Q: The target is the putative monooxygenase ydhR: MPVLLQVDFKSEGPFGQEMSEAYADLAKSINGEPGFLWKIWTENEETQEAGGIYLFDTRQHAEDYLTMHTARLESFGITGIRGRIFDVNGPLTEMTSGPVK

The starting antibody Fv, numbered sequentially along its heavy (HC) and light (LC) chains, is: VH: QVQLVQSGAEVKKPGSSVKVSCKASGGTFSTGMFSWVRQAPGQGLEYLGYIKPSDGETRYNQKFKGRVTITADKSTSTAYMELSSLRSEDTAVYYCARLILDMSTLTLIDYWGQGTMVTVSS VL: DVVMTQSPLSLPVTLGQPASISCRSSQSRDERIAKDSFYWFQQRPGQSPRRLIYKASTLDSGVPDRFSGSGSGTDFTLKISRVEAEDVGVYYCMQLNKGMMTFGQGTKLEIK

This is the structural model for those sequences.
Amino acid sequence: MPVLLQVDFKSEGPFGQEMSEAYADLAKSINGEPGFLWKIWTENEETQEAGGIYLFDTRQHAEDYLTMHTARLESFGITGIRGRIFDVNGPLTEMTSGPVK
Amino acid sequence: QVQLVQSGAEVKKPGSSVKVSCKASGGTFSTGMFSWVRQAPGQGLEYLGYIKPSDGETRYNQKFKGRVTITADKSTSTAYMELSSLRSEDTAVYYCARLILDMSTLTLIDYWGQGTMVTVSS
Amino acid sequence: DVVMTQSPLSLPVTLGQPASISCRSSQSRDERIAKDSFYWFQQRPGQSPRRLIYKASTLDSGVPDRFSGSGSGTDFTLKISRVEAEDVGVYYCMQLNKGMMTFGQGTKLEIK
């Protein structure tokens, strides 16, 4: 059963279309991560936050990615990174047309 | 274009303090971090610390704990580095560097000031 | 505390000959983080430092292709295939850690 990873952190921007352009290479690289299924990219310019909702095939792959990505962001001086891993309730998610694969 | 212009050379006595300014133009002042790096005559680069103007976060090289204070003034787009209890070995060129994270490549883009010579002598 | 150790510290080279500078980080990190946080800087006499190479191996804009970088983990190398007079200066490796720059001691390249 896949697991969901929620990540957010304080972001100085850019947001919107500038964010899409600035993060394009990172987005392409994520497709190669072990167990990665998909990501919804999130942003909130009003609260100055960015992040994503990720789906991974196993909890171990989600944990490995969170550990690596948190350390990578920290090396550039980003702080306040919040990451949480959740199990997905498959039946309820499918009833509400949520992606489980 | 991002440009950094530093304050002029200073001659100081041991035991005093020096405050070097770094005025930024171009780009958004609150983006990224302002770092300070020094270079004693004939020596290598030595990192002092940074400030993020967006939230005021600072980090300092442990070697300088208690002697260095880095600040930023958004209203004048200027970062400052103050070094107290000066000694002769603090004689160096002090550089400010602005570091902006490029998320597409996950690299820091660096812009450097011209350097400020600080001479500590009796 | 991260220490970056460069070798050699002094590098006299004949014009047109190759040069090689090594750098070792005291910190073992994830391979991607180590490479992504690793830089080479050049400082010509009387000038501020300038970035030459980022992500261990990617040349910055305007850097001649006679420069190259390689390495992974804790060991990195800067090479100049044919040294020219304009290459005189001091070369620093640098690695980012928690937003802070850690420089190597510098390698002074001179024409002999």

A: All structures and binding effects here are computed, not measured.

Q: What does HC M103F/L106G do in CDR-H3?

A: Predicted affinity falls. In the starting template, HC Met103 rests against target Tyr23, and HC Leu106 against target Leu26, Arg72 and Phe76. The variant cannot be placed reliably, so its contacts are unknown. Glycine may leave a hydrophobic surface uncovered and loosen the loop, but either substitution could be responsible.

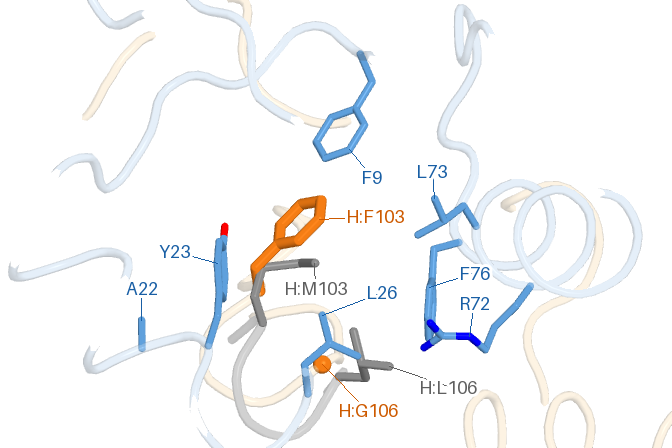
HC M103F/L106G is shown near target Tyr23, Leu26 and Phe76, with old side chains gray, new ones orange and target residues blue. Throughout, dashed lines are the polar contacts of just the one model drawn; the description keeps to bonds found in a majority of the models.

Q: What about HC S104N/L106W in the same loop?

A: The modelled interface improves greatly, and this becomes the template. HC Ser104 touched target Ala22 and shared a backbone hydrogen bond with it. HC Asn104 bonds to the backbone of target Ala22, Asp25 and Leu26, and to the Asp25 side chain. HC Trp106 keeps leucine's partners while reaching target His69 and Leu73, and HC Met103 gains target Phe9. The amide plausibly suits the helix's polar groups and the broad indole the neighboring surface, though their contributions are not separated.

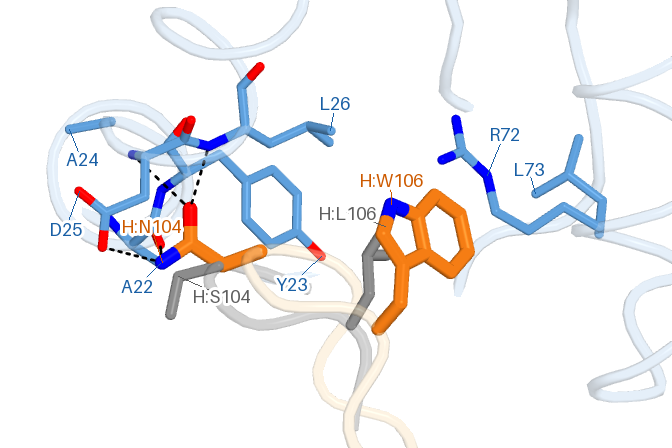
HC S104N/L106W is shown with target Ala22, Asp25, Leu26, Arg72 and Leu73.

Q: How does LC D30E fare in CDR-L1?

A: Predicted affinity is about the same, so the template stays. LC Asp30 only grazes target Met68, whereas the longer glutamate lies against it, apparently to little benefit.

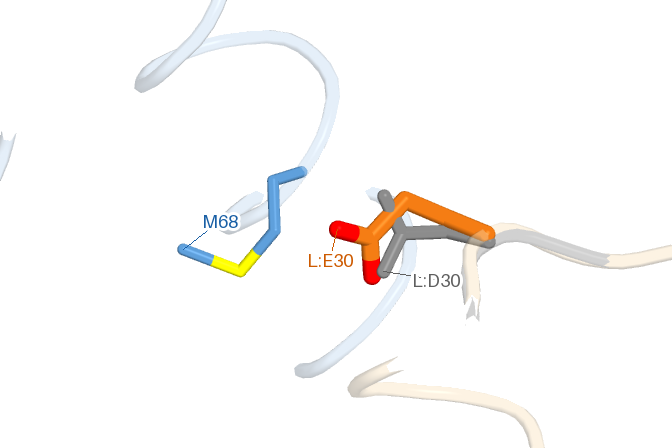
LC D30E is shown beside target Met68.

Q: And HC M103L in CDR-H3 with LC Y39W in CDR-L1?

A: The pair is predicted to destabilize the complex severely and is dropped. The binder shifts, and HC Leu103 meets target Val7, Phe9 and Ile81, where methionine met Phe9 and Tyr23. LC Tyr39 brushed target Phe76, but tryptophan finds no lasting partner. Despite new contacts elsewhere, HC Gly32 and Ser54 lose their hydrogen bonds to target Glu12. The altered side-chain shapes may pull the binder away from those bonds.

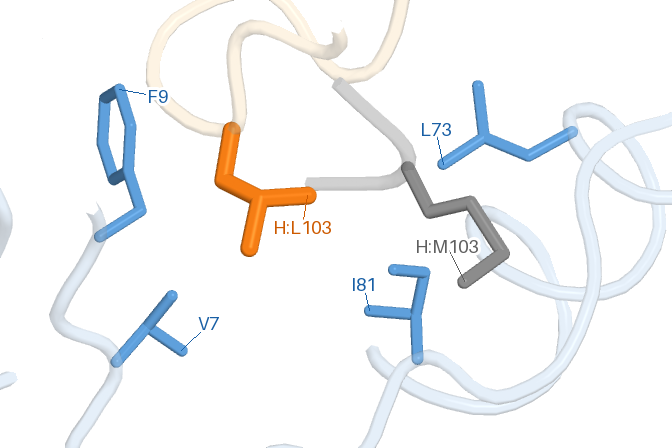
HC M103L is shown near target Val7, Phe9 and Ile81, with the old binder laid onto the new pose.

Q: What comes of HC L108I in CDR-H3?

A: Predicted affinity rises, and the substitution joins the template. HC Leu108 had only marginal contact with target Phe76, while isoleucine settles against it. Branching nearer the backbone probably puts hydrophobic bulk where the ring can reach it.

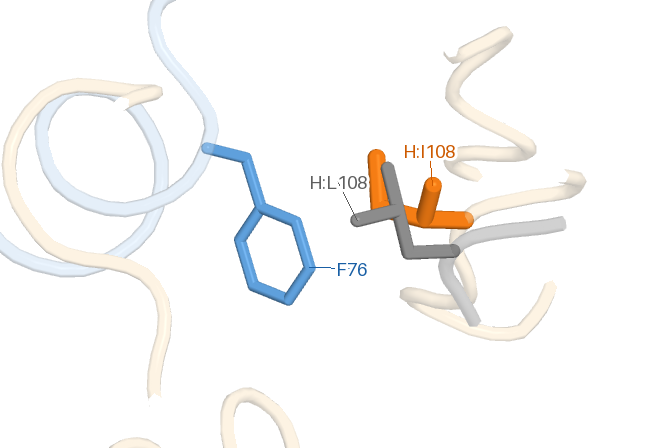
HC L108I is shown beside target Phe76.

Q: And LC I33V in CDR-L1?

A: This is expected to enhance affinity and is carried forward. LC Val33 retains isoleucine's contacts with target Ala71 and Arg72 and adds Met68, which LC Asp30 now also meets. LC Lys98 loses a backbone hydrogen bond to target Ser75. The smaller side chain may let the loop sit more snugly along the helix.

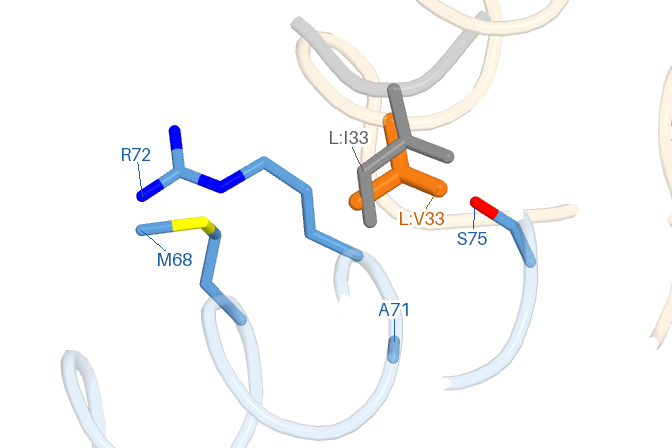
LC I33V is shown with target Met68, Ala71, Arg72 and Ser75.

Q: What happens with HC T31R in CDR-H1?

A: Predicted affinity holds level, and the template keeps threonine. HC Thr31 skims target Glu12. Arginine also skims target Gly13, Pro14 and Glu18, but forms no salt bridge with either glutamate. Meanwhile, HC Ser54 loses its hold on target Glu12.

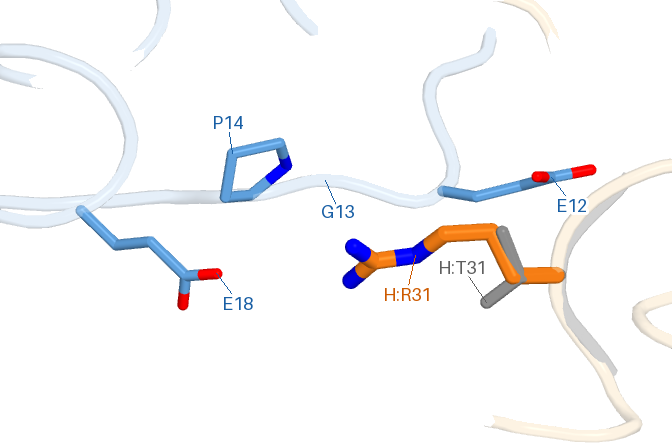
HC T31R is shown near target Glu12, Gly13, Pro14 and Glu18.

Q: How about LC L96I/K98N in CDR-L3?

A: The modelled interface is no better or worse, so neither is kept. Both isomers at LC position 96 contact target Phe76. LC Asn98 bonds to target Ser75, which lysine only grazed, but through backbone atoms that need no particular side chain. Elsewhere, HC Glu57 loses contact with target Thr79.

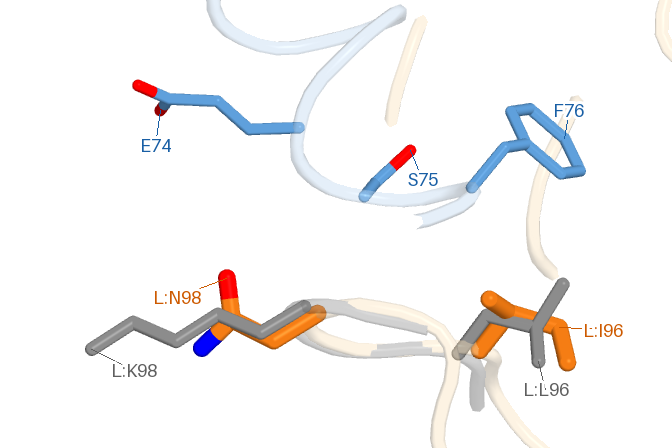
LC L96I/K98N is shown with target Glu74, Ser75 and Phe76.

Q: What does HC T31Q do?

A: It leaves predicted affinity essentially unchanged, and the template stands. Glutamine, like threonine, hardly reaches target Glu12, so its amide gains no partner. The contact between HC Glu57 and target Thr79 lapses here too.

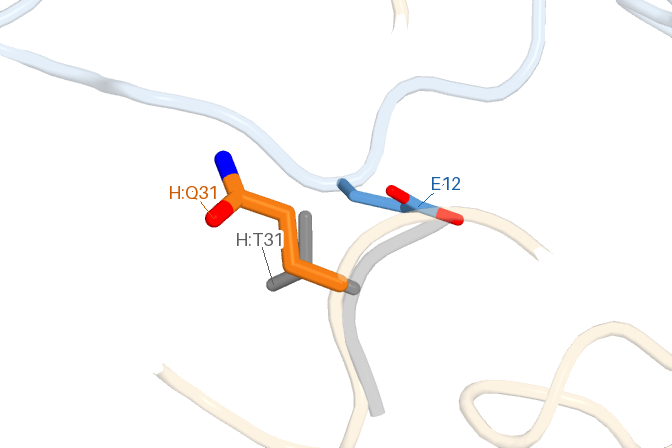
HC T31Q is shown beside target Glu12.

Q: And LC D30N/S37A in CDR-L1?

A: No real change in affinity is expected, and the pair is set aside. LC Asn30 meets target Met68 as aspartate did, suggesting that the charge is dispensable. LC Ala37, like serine, stays at the fringe of target Ser75 and Phe76. LC Lys98 regains its bond to target Ser75, while HC Glu57 leaves target Thr79.

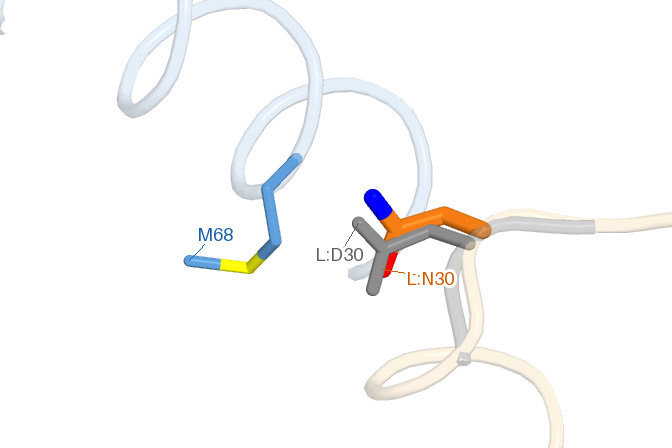
LC D30N is shown beside target Met68.

Q: What is the effect of HC N104L in CDR-H3?

A: Predicted affinity falls sharply, so asparagine stays. Leucine is similar in size, but its side chain cannot form hydrogen bonds. The bonds to target Ala22, Asp25 and Leu26 vanish, leaving a faint touch on Ala22, and HC Trp106 loses target Leu26. This lone substitution suggests that the amide both anchors the loop and positions the tryptophan.

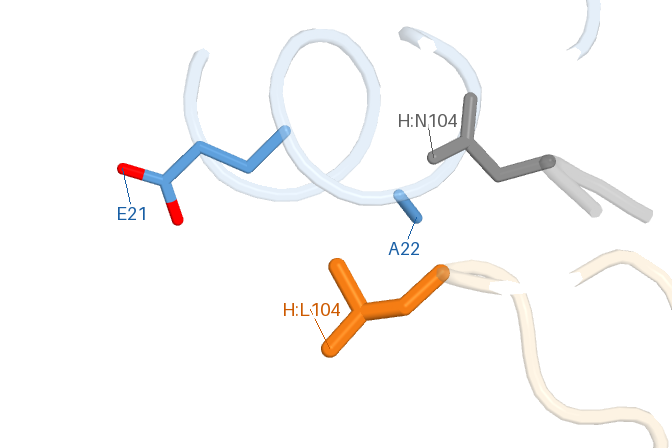
HC N104L is shown near target Glu21 and Ala22, with the old binder laid onto the new pose.

Q: How does HC K52H/W106Y fare, spanning CDR-H2 and CDR-H3?

A: The modelled interface deteriorates badly, and the template is retained. HC His52 lacks lysine's hydrogen bond to the backbone of target Gly77. HC Tyr106 keeps most of tryptophan's partners but misses target Leu73, and HC Asn104 loses its bonds to target Asp25. Reduced reach at either substituted position could account for the cost.

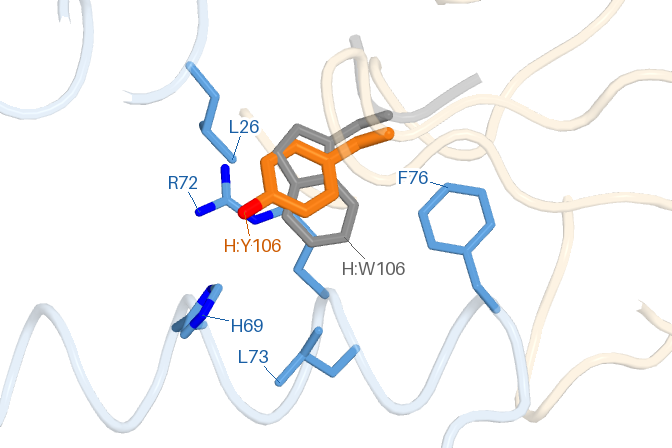
HC W106Y is shown with target Leu26, His69, Arg72, Leu73 and Phe76.

Q: What about LC D36E/L96I, in CDR-L1 and CDR-L3?

A: Predicted affinity scarcely moves, leaving the template as it is. LC Glu36 trades aspartate's contact with target Phe76 for a salt bridge to target Arg72, while LC Ile96 touches Phe76 as leucine did. LC Lys98 bonds to target Ser75, and HC Glu57 loses target Thr79. The gains and losses may cancel.

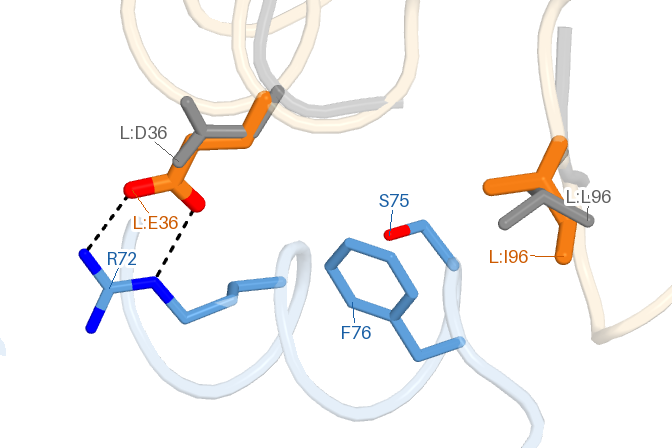
LC D36E/L96I is shown with target Arg72, Ser75 and Phe76.

Q: And HC S30E/T31I in CDR-H1?

A: The complex is predicted to be about as stable as before, and neither is adopted. Old and new side chains alike only brush target Glu12, probably too loosely for charge or hydrophobicity to matter.

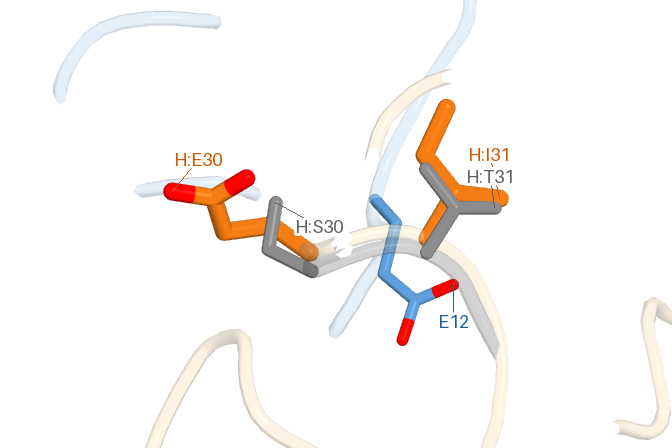
HC S30E/T31I is shown near target Glu12.

Q: What follows from LC D36E/S37T in CDR-L1?

A: This pair is predicted to stabilize the complex and enters the template. LC Glu36 forms the salt bridge to target Arg72, this time keeping contact with target Phe76. LC Thr37 leans on that ring, which serine merely grazed, and LC Lys98 recovers its bond to target Ser75. Since LC D36E/L96I was neutral, threonine's extra methyl group may matter, alone or together with the glutamate.

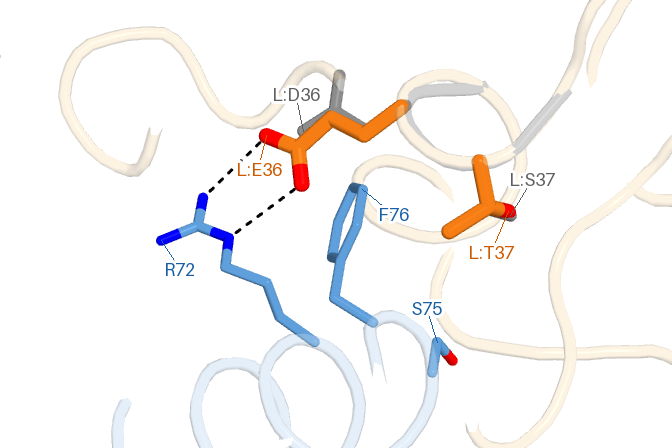
LC D36E/S37T is shown with target Arg72, Ser75 and Phe76.

Q: How does the trial of LC V33W turn out?

A: Predicted affinity is lower, so valine remains. LC Trp33 keeps target Met68, Ala71 and Arg72 and adds Ser75, but LC Asp30 loses target Met68. Even moving LC Arg32 away from the like charge of target Arg72 does not compensate. With valine also favored over isoleucine, extra bulk here probably disturbs how the loop sits.

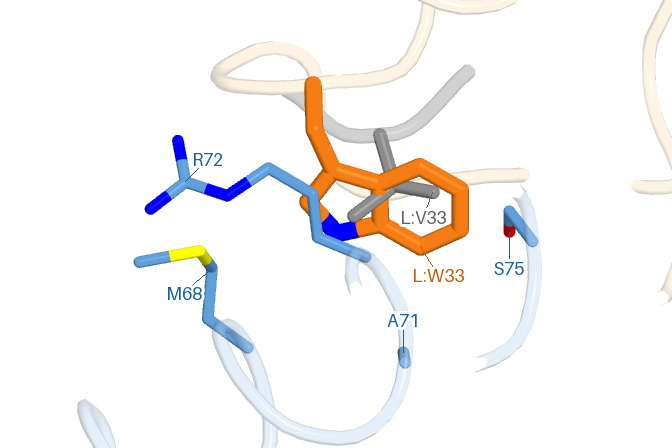
LC V33W is shown with target Met68, Ala71, Arg72 and Ser75.

Q: What about HC S30V in CDR-H1 with LC R32S in CDR-L1?

A: The combination is expected to reduce affinity and is not kept. HC Val30, like serine, hardly engages target Glu12. LC Ser32 gives up arginine's salt bridge to target Glu33 and its close contact with target Met68, and LC Lys98 loses its bond to target Ser75. Removing arginine is the likelier cause, despite its proximity to target Arg72, though no trial isolates it.

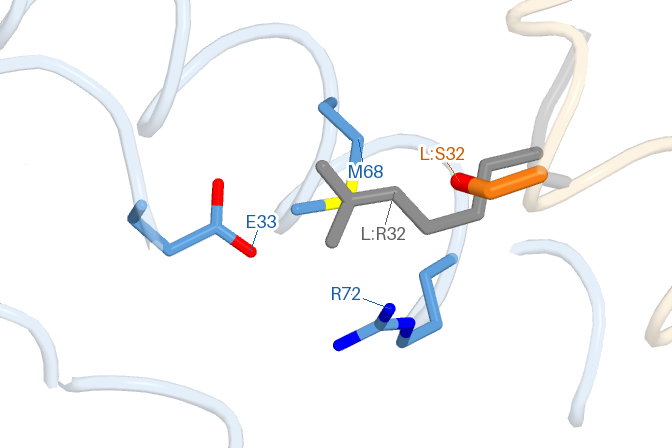
LC R32S is shown with target Glu33, Met68 and Arg72.

Q: And HC D55E/W106M, in CDR-H2 and CDR-H3?

A: Predicted affinity is far lower, and the template is unchanged. HC Asp55 had a salt bridge to target Lys10, whereas glutamate sits by the similarly charged target Glu12. HC Met106 keeps target Arg72 and Phe76 but loses Leu26, His69 and Leu73. LC Glu36 also loses target Phe76, although HC Asn104 gains a bond to target Ala24. Both repulsion and reduced coverage plausibly contribute.

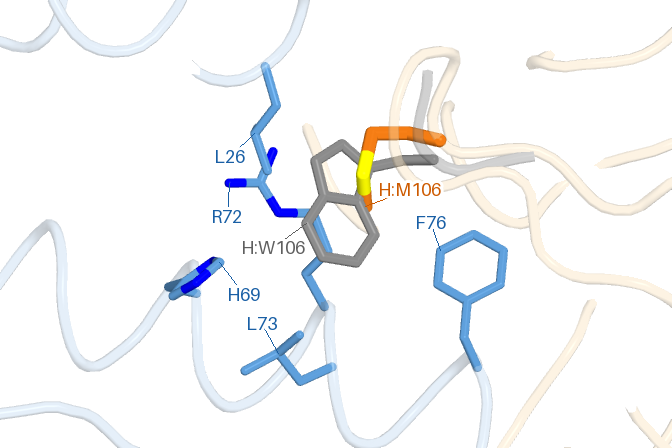
HC W106M is shown with target Leu26, His69, Arg72, Leu73 and Phe76.

Q: Which design is best overall?

A: The template carrying HC S104N/L106W/L108I and LC I33V/D36E/S37T has much higher predicted affinity than the start, and its interface is modelled with confidence. Its sequence is: VH: QVQLVQSGAEVKKPGSSVKVSCKASGGTFSTGMFSWVRQAPGQGLEYLGYIKPSDGETRYNQKFKGRVTITADKSTSTAYMELSSLRSEDTAVYYCARLILDMNTWTIIDYWGQGTMVTVSS VL: DVVMTQSPLSLPVTLGQPASISCRSSQSRDERVAKETFYWFQQRPGQSPRRLIYKASTLDSGVPDRFSGSGSGTDFTLKISRVEAEDVGVYYCMQLNKGMMTFGQGTKLEIK

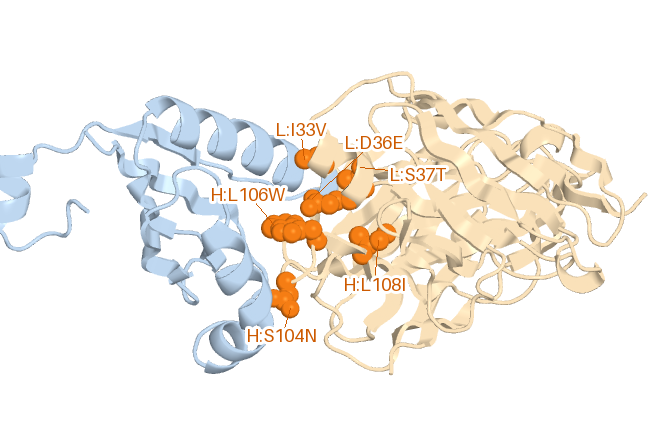
The whole final complex is shown with the target pale blue, the binder pale orange and side chains that differ from the start as orange spheres.

Q: What does this target want from a binder?

A: The predictions favor a CDR-H3 that pairs a hydrogen-bonding amide, HC Asn104, against target Ala22, Asp25 and Leu26 with a broad aromatic, HC Trp106, spanning target Leu26 and the helix from His69 to Phe76. They favor surrounding target Phe76 with aliphatic groups from HC Leu101 and Ile108 and LC Thr37 and Leu96, and keeping LC position 33 small and hydrophobic.

Around that core, the preferred model matches charges: LC Arg32 with target Glu33, LC Glu36 with target Arg72, and HC Asp55 with target Lys10. It also keeps HC Lys52 bonded to target Gly77 and HC Met103 against target Phe9 and Tyr23.

The predictions argue against leucine at HC position 104 and bulk at LC position 33. From paired substitutions only, they also discourage shrinking HC Trp106, replacing HC Met103 or removing LC Arg32. The substitutions tried at HC positions 30 and 31 and LC position 30 offer no predicted gain.